# Designing a nanobody against arsenate reductase

Target, arsenate reductase: MIVYGIPNCNTVKKAMTWLTDNGFKPEFHNFKKSGITAAKLHEWCAVFGWEKVLNKKGTTWRTLSPEQQAAVVDEESAVQLLLETTSAIKRPIVEVDDKAVLISFDEAQYQSVLK

Starting nanobody, numbered sequentially: QVQLVESGGGLVQPGGSLRLSCAASRSLSSFGLMGWYRQAPGKERESVASHYSSGYIFYADSVKGRFTISRDNAKNTVYLQMNSLKPEDTAVYYCTTIDRETRRFSWGQGTQVTVSS

Folding the sequences together gives this model.
Amino acid sequence: MIVYGIPNCNTVKKAMTWLTDNGFKPEFHNFKKSGITAAKLHEWCAVFGWEKVLNKKGTTWRTLSPEQQAAVVDEESAVQLLLETTSAIKRPIVEVDDKAVLISFDEAQYQSVLK
Amino acid sequence: QVQLVESGGGLVQPGGSLRLSCAASRSLSSFGLMGWYRQAPGKERESVASHYSSGYIFYADSVKGRFTISRDNAKNTVYLQMNSLKPEDTAVYYCTTIDRETRRFSWGQGTQVTVSS
Repeated sequence: MIVYGIPNCNTVKKAMTWLTDNGFKPEFHNFKKSGITAAKLHEWCAVFGWEKVLNKKGTTWRTLSPEQQAAVVDEESAVQLLLETTSAIKRPIVEVDDKAVLISFDEAQYQSVLK
Repeated sequence: QVQLVESGGGLVQPGGSLRLSCAASRSLSSFGLMGWYRQAPGKERESVASHYSSGYIFYADSVKGRFTISRDNAKNTVYLQMNSLKPEDTAVYYCTTIDRETRRFSWGQGTQVTVSS
């Protein structure tokens, strides 16, 4: 099990705590330190949709110019932005067997999928 | 250990339709996620459709508007209705879930779909 995100995010902390409390031993991938590949972002977009993978509710998105925001209209343009600006990736992403199964944190959803 | 059995694959002409079925050995109400993946020759296995018990449903862009995932809890069966099939849809299609006992993906053996004129 791998959890992707940044360690200072409250949602990531909640997810890591829930997983640990429920007997999982997730590896953590800090995408601000280790980056992320285009291939991985495309895999996540294929599972969740690019609009869900792109965090439009965070400060990173809101500080982009109107032109930069308007340029993001599909999976390809979203992946290009997220490669350059990993803080705009919706987090955490939870992978089992190298395949994405959960995005963000919702305790009921984690429980229904993993337990 | 959950067991998944896919059926409904075959040879079909472009523009045709197929309905894939995935029978589960346990009640579908115990699965928070059911999904369809496919693997074309020389390509990696890719997500096609996802159905979460929360009601969230997502489709890969390449199949959106043509494919529909659904559940029948009474029959313990997940379906993939595939319409307007294209040669690019040629692949082995796999049904999958997370097995709560192993905490890993459980896969069926797959069903071959071939779209050829």

All structures and outcomes here come from prediction rather than measurement and may not reflect real binding.

## The loops against the target's helices and strands

Once Gly32Met/Phe105Leu is made in the nanobody, the predicted interaction is greatly undermined. In CDR1, Gly32 has a backbone hydrogen bond to target Ser112, whereas Met32 meets target Val47 in a different pose. In CDR3, Phe105 covers target Val96, Asp97, Lys99 and Val101, but Leu105 reaches only Asp97. The starting design remains the template, the best so far, on which the next variant is built.

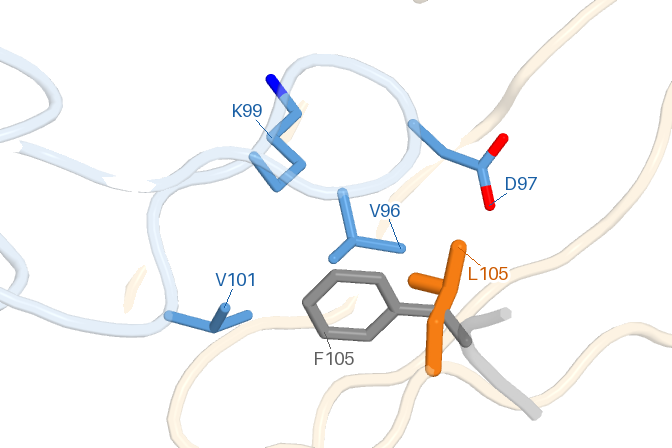
Phe105Leu beside target Val96, Asp97, Lys99 and Val101, with the old side chain gray, the new one orange and target residues blue. Each close-up shows one of several predicted models, with close polar atoms joined by dashes; the description keeps to bonds found in a majority of the models.

Predicted affinity after Phe58Gln/Phe105Leu is improved. In CDR2, Gln58 still lies against target Val47, Phe48 and Gly49, giving up Ala46. Leu105 this time loses only target Val101 and keeps the backbone hydrogen bond to target Asp97. Binder Arg45 and Ser53 gain hydrogen bonds to target Lys99 and Ser112, respectively, while binder Ile98 leaves target Val96.

Leucine can evidently fit at 105, which casts suspicion on Met32 in the previous variant, though neither substitution here can be credited alone. This variant becomes the template.

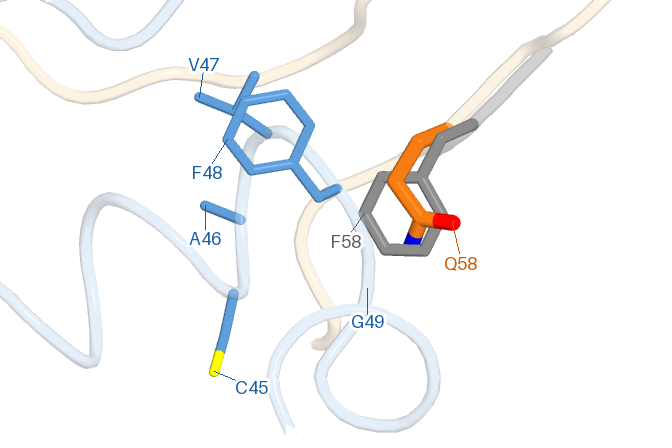
Phe58Gln beside target Ala46, Val47, Phe48 and Gly49.

## Polar positions in CDR2 and CDR3

With Tyr56Gln/Arg104Val, the nanobody is predicted to bind far less tightly. In the template, Tyr56 hydrogen-bonds to the backbone of target Phe48 and rests against target Lys52, while Arg104 forms a salt bridge with target Asp97. The variant cannot be placed reliably. Losing both an aromatic surface and a complementary charge is a plausible cause.

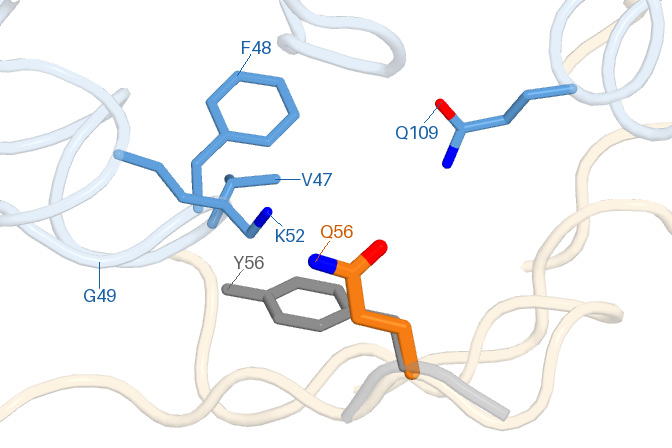
Tyr56Gln, overlaid on the template's pose, near target Phe48 and Lys52.

On this prediction, Ser54Arg/Arg104Asn would make binding much weaker. Ser54 only grazes target Gln109, and arginine adds considerable bulk there, while neutral Asn104 cannot pair its charge with target Asp97. No dependable pose emerges, and either substitution could be responsible.

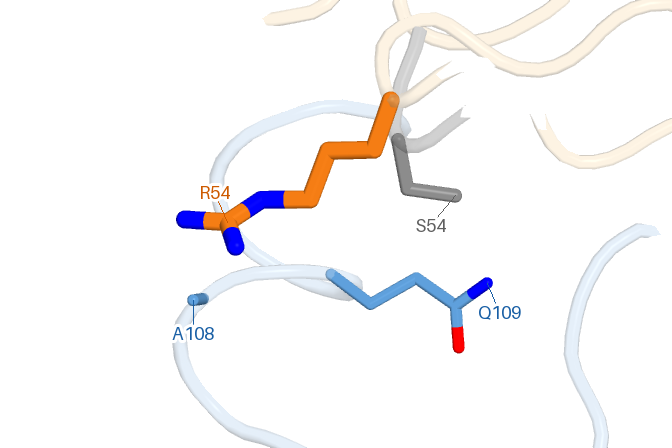
Ser54Arg, overlaid on the template's pose, near target Ala108 and Gln109.

## Around the target's valines

Under Leu33Pro/Leu105Phe, the interaction is expected to be strongly disfavoured. Leu33 makes hydrophobic contact with target Val101 and Val113, but the variant's placement is uncertain. Since the starting design accommodates Phe105, proline is the likelier cause: it shortens the side chain's reach and constrains the CDR1 backbone.

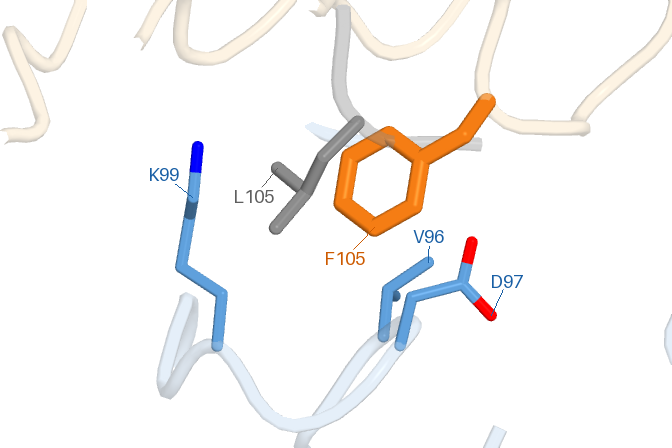
Leu105Phe beside target Val96, Asp97 and Lys99.

Tyr52His/Tyr59Leu gives a much worse predicted binder. Tyr52 hydrogen-bonds to the backbone of target Val101 and leans on target Val113, whereas Tyr59 hardly reaches target Ala46. The new contacts cannot be trusted, but the shorter histidine may be unable to span the distance to that backbone.

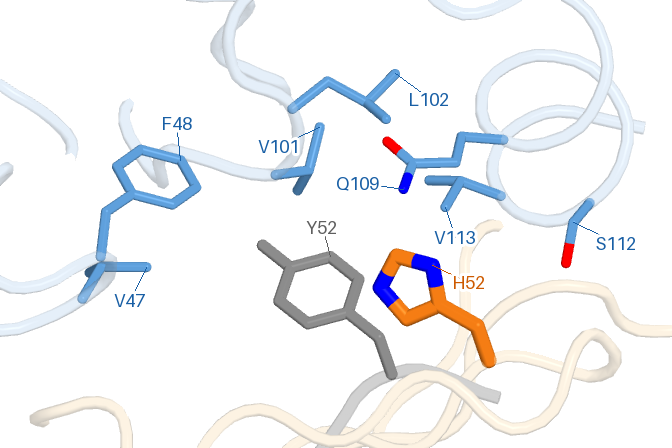
Tyr52His beside target Phe48, Val101 and Val113.

Once Gly32Thr/Tyr52Trp is made, the modelled interaction is severely undermined. In this template, Gly32 just brushes target Ser112 and Val113. Both substitutions add bulk near that helix, and tryptophan lacks the hydroxyl that Tyr52 offers target Val101. Crowding or the missing hydrogen bond could explain why no convincing complex forms.

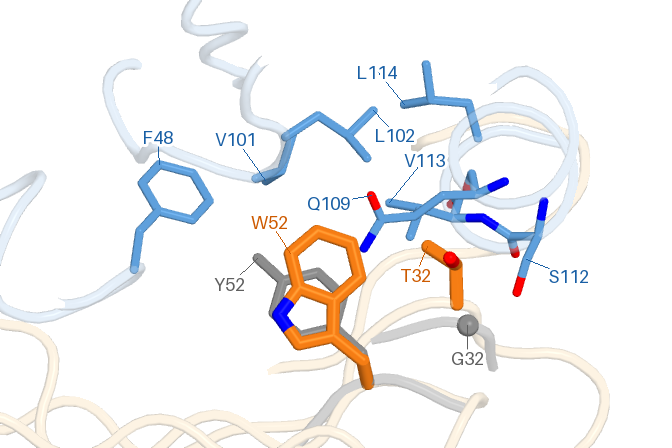
Gly32Thr/Tyr52Trp, overlaid on the template's pose, near target Val101, Ser112 and Val113.

## CDR3 near target Asp97, with the other loops

Computed affinity after Gly32Asn/Leu105Pro is sharply reduced. Leu105 has a backbone hydrogen bond to target Asp97, and proline, with no amide hydrogen, may disrupt that arrangement. Asn32 also adds a side chain where glycine has none. The variant has no reliable pose, and the two effects cannot be separated.

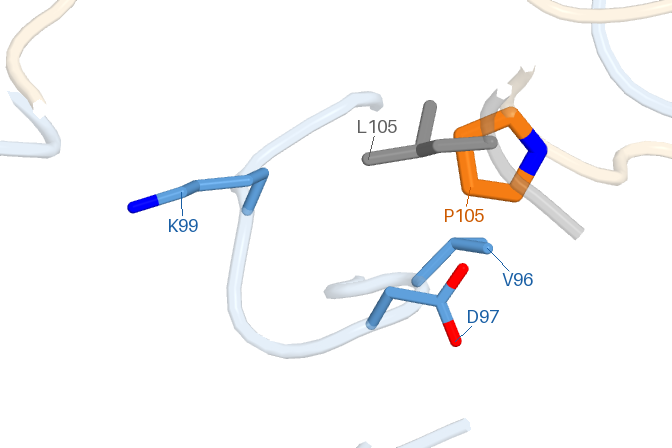
Leu105Pro, overlaid on the template's pose, near target Val96, Asp97 and Lys99.

With Arg100Ala/Arg104Ser, the nanobody appears in the model to bind far less tightly. Arg100 lies along target Lys115, and Arg104 pairs with target Asp97. The short replacements probably cannot maintain these contacts, although their positions are unresolved.

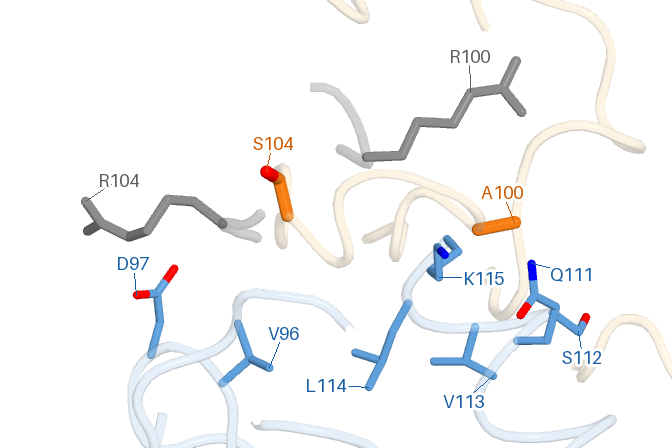
Arg100Ala/Arg104Ser, overlaid on the template's pose, near target Asp97 and Lys115.

On this prediction, Ser54His/Leu105Ile would make binding much weaker. Leu105 fits against target Val96, Asp97 and Lys99. Isoleucine is similarly hydrophobic but branches closer to the backbone, which may spoil the fit. Alternatively, His54 may be too large beside target Gln109. No trustworthy pose is available to decide.

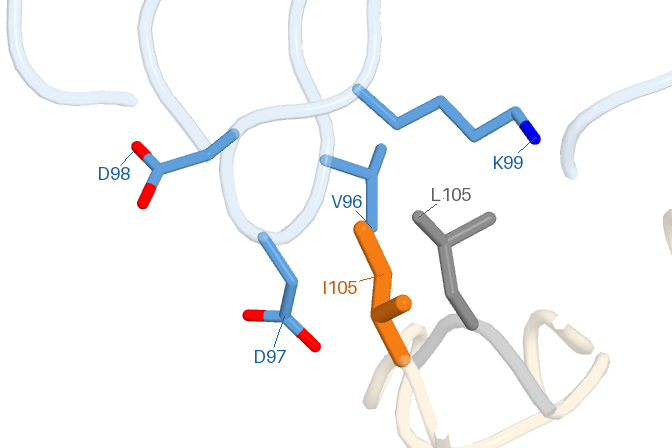
Leu105Ile beside target Val96, Asp97 and Lys99.

Under Tyr56Asp/Arg104Lys, the interaction is expected to be essentially unaffected. Asp56 trades tyrosine's hydrogen bond to target Phe48 for a salt bridge with target Lys52. Lys104 still touches target Asp97, but without a salt bridge.

Neither lost bond is therefore indispensable, perhaps because the new charge pair compensates. Unlike valine, asparagine and serine, lysine also keeps position 104 positive. The template retains Tyr56 and Arg104.

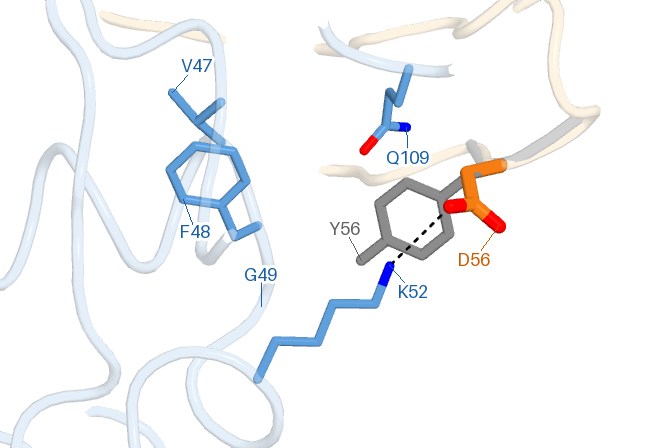
Tyr56Asp beside target Phe48, Gly49 and Lys52.

## The target's C-terminal end and its surroundings

Phe31Leu/Ile98Tyr gives a better predicted binder. Ile98 touches target Val101, whereas Tyr98 spreads across target Val96, Val113 and Leu114. Binder Arg100 also gains contact with target Leu114, while binder Ser53 loses its hydrogen bond to target Ser112.

Position 31 has no consistent target contact before or after, so fuller coverage of the hydrophobic patch by the ring is the likely explanation, though Leu31 could help indirectly. Both substitutions enter the template.

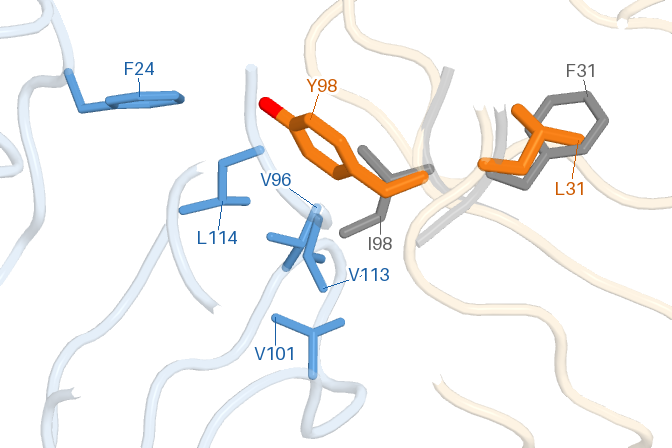
Phe31Leu/Ile98Tyr, shown with target Val96, Val101, Val113 and Leu114.

Once Tyr98Phe/Arg103Glu is made, the predicted interaction is greatly undermined. Phe98 keeps target Val96 and Leu114 but exchanges Val113 for Phe24. Glu103 still touches target Phe24 but loses arginine's hydrogen bonds to the backbone of target Asn22 and Gly23, presumably because a carboxylate cannot donate them.

The pose shifts, and contacts are lost elsewhere, including the backbone hydrogen bond that Gly32 makes to target Ser112 in this template. Either substitution may drive the shift.

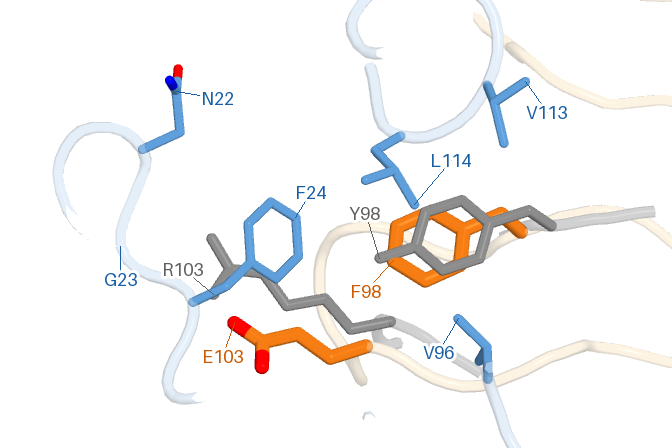
Tyr98Phe/Arg103Glu beside target Asn22, Gly23, Phe24, Val96 and Leu114.

Modelled affinity after Gln58Tyr/Tyr98Leu is greatly reduced. Gln58 lies against target Val47, Phe48 and Gly49, and Tyr98 covers the hydrophobic patch, but neither replacement holds a steady contact. Binder Tyr56 also leaves target Lys52. The starting design accommodates an aromatic residue at 58 and an aliphatic one at 98, so the contacts do not readily explain why this pair disengages.

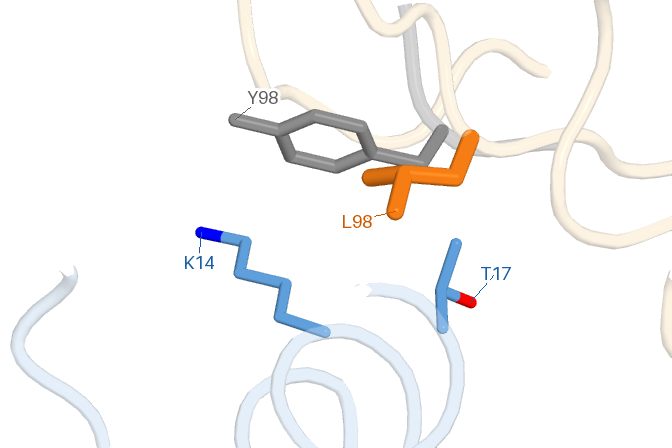
Tyr98Leu near target Lys14 and Thr17, with the template overlaid on the variant's pose.

With Arg100Ser/Arg103Phe, the nanobody is predicted to bind far less tightly. In this template, Arg100 hydrogen-bonds to the backbone of target Ser112 and Lys115, as Arg103 does to target Asn22 and Gly23. Serine is much shorter and phenylalanine's side chain has no donor, which may explain the lack of a credible pose.

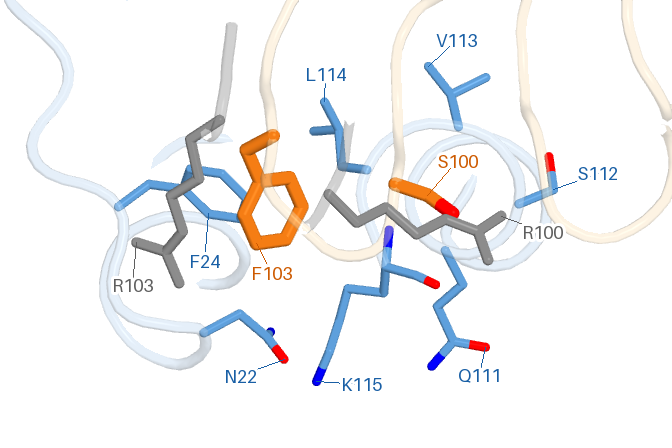
Arg100Ser/Arg103Phe, overlaid on the template's pose, near target Asn22, Phe24, Ser112 and Lys115.

On this prediction, Gly32Val/Arg104Ser would make binding much weaker. Branched valine may hinder the close backbone approach of Gly32 to target Ser112, while Ser104 removes the positive charge facing target Asp97. Both ideas fit earlier variants, but this one cannot be positioned with confidence.

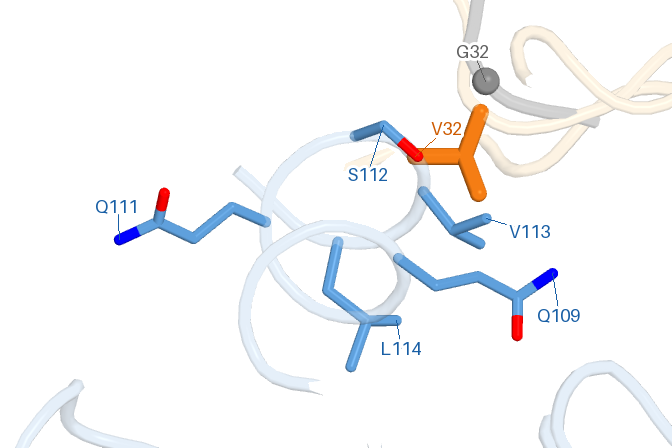
Gly32Val, overlaid on the template's pose, near target Ser112 and Val113.

## The whole interface

The best design carries Phe31Leu/Phe58Gln/Ile98Tyr/Phe105Leu and is predicted to bind far better than the starting nanobody.

Its sequence: QVQLVESGGGLVQPGGSLRLSCAASRSLSSLGLMGWYRQAPGKERESVASHYSSGYIQYADSVKGRFTISRDNAKNTVYLQMNSLKPEDTAVYYCTTYDRETRRLSWGQGTQVTVSS

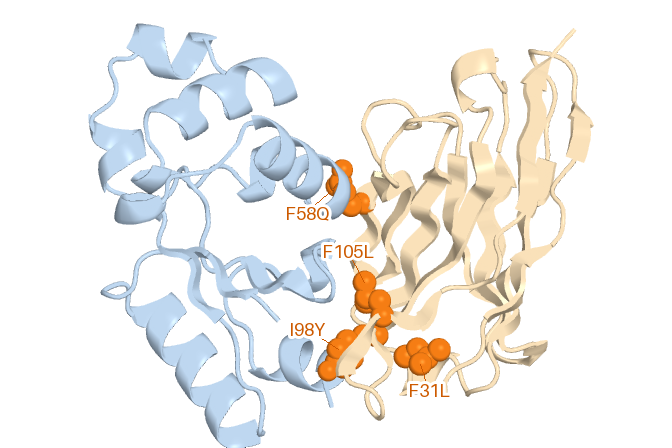
The final complex, with the target pale blue, the binder pale orange and side chains that differ from the start as orange spheres.

Because substitutions come in pairs, preferences at single positions remain inferences. The predictions favour covering the target's hydrophobic Val96, Val101, Val113 and Leu114 with binder Leu33, Tyr52, Tyr98 and Leu105, while binder Gln58 lies along target Val47 to Gly49.

Around this core, they favour long hydrogen-bond donors at binder positions 100 and 103, a positive side chain at 104 facing target Asp97, and tyrosine or possibly aspartate at 56 beside target Lys52. They argue against replacing binder Gly32 or Tyr52, adding bulk at 54, placing proline at 33 or 105, and exchanging the CDR3 arginines for neutral or acidic residues.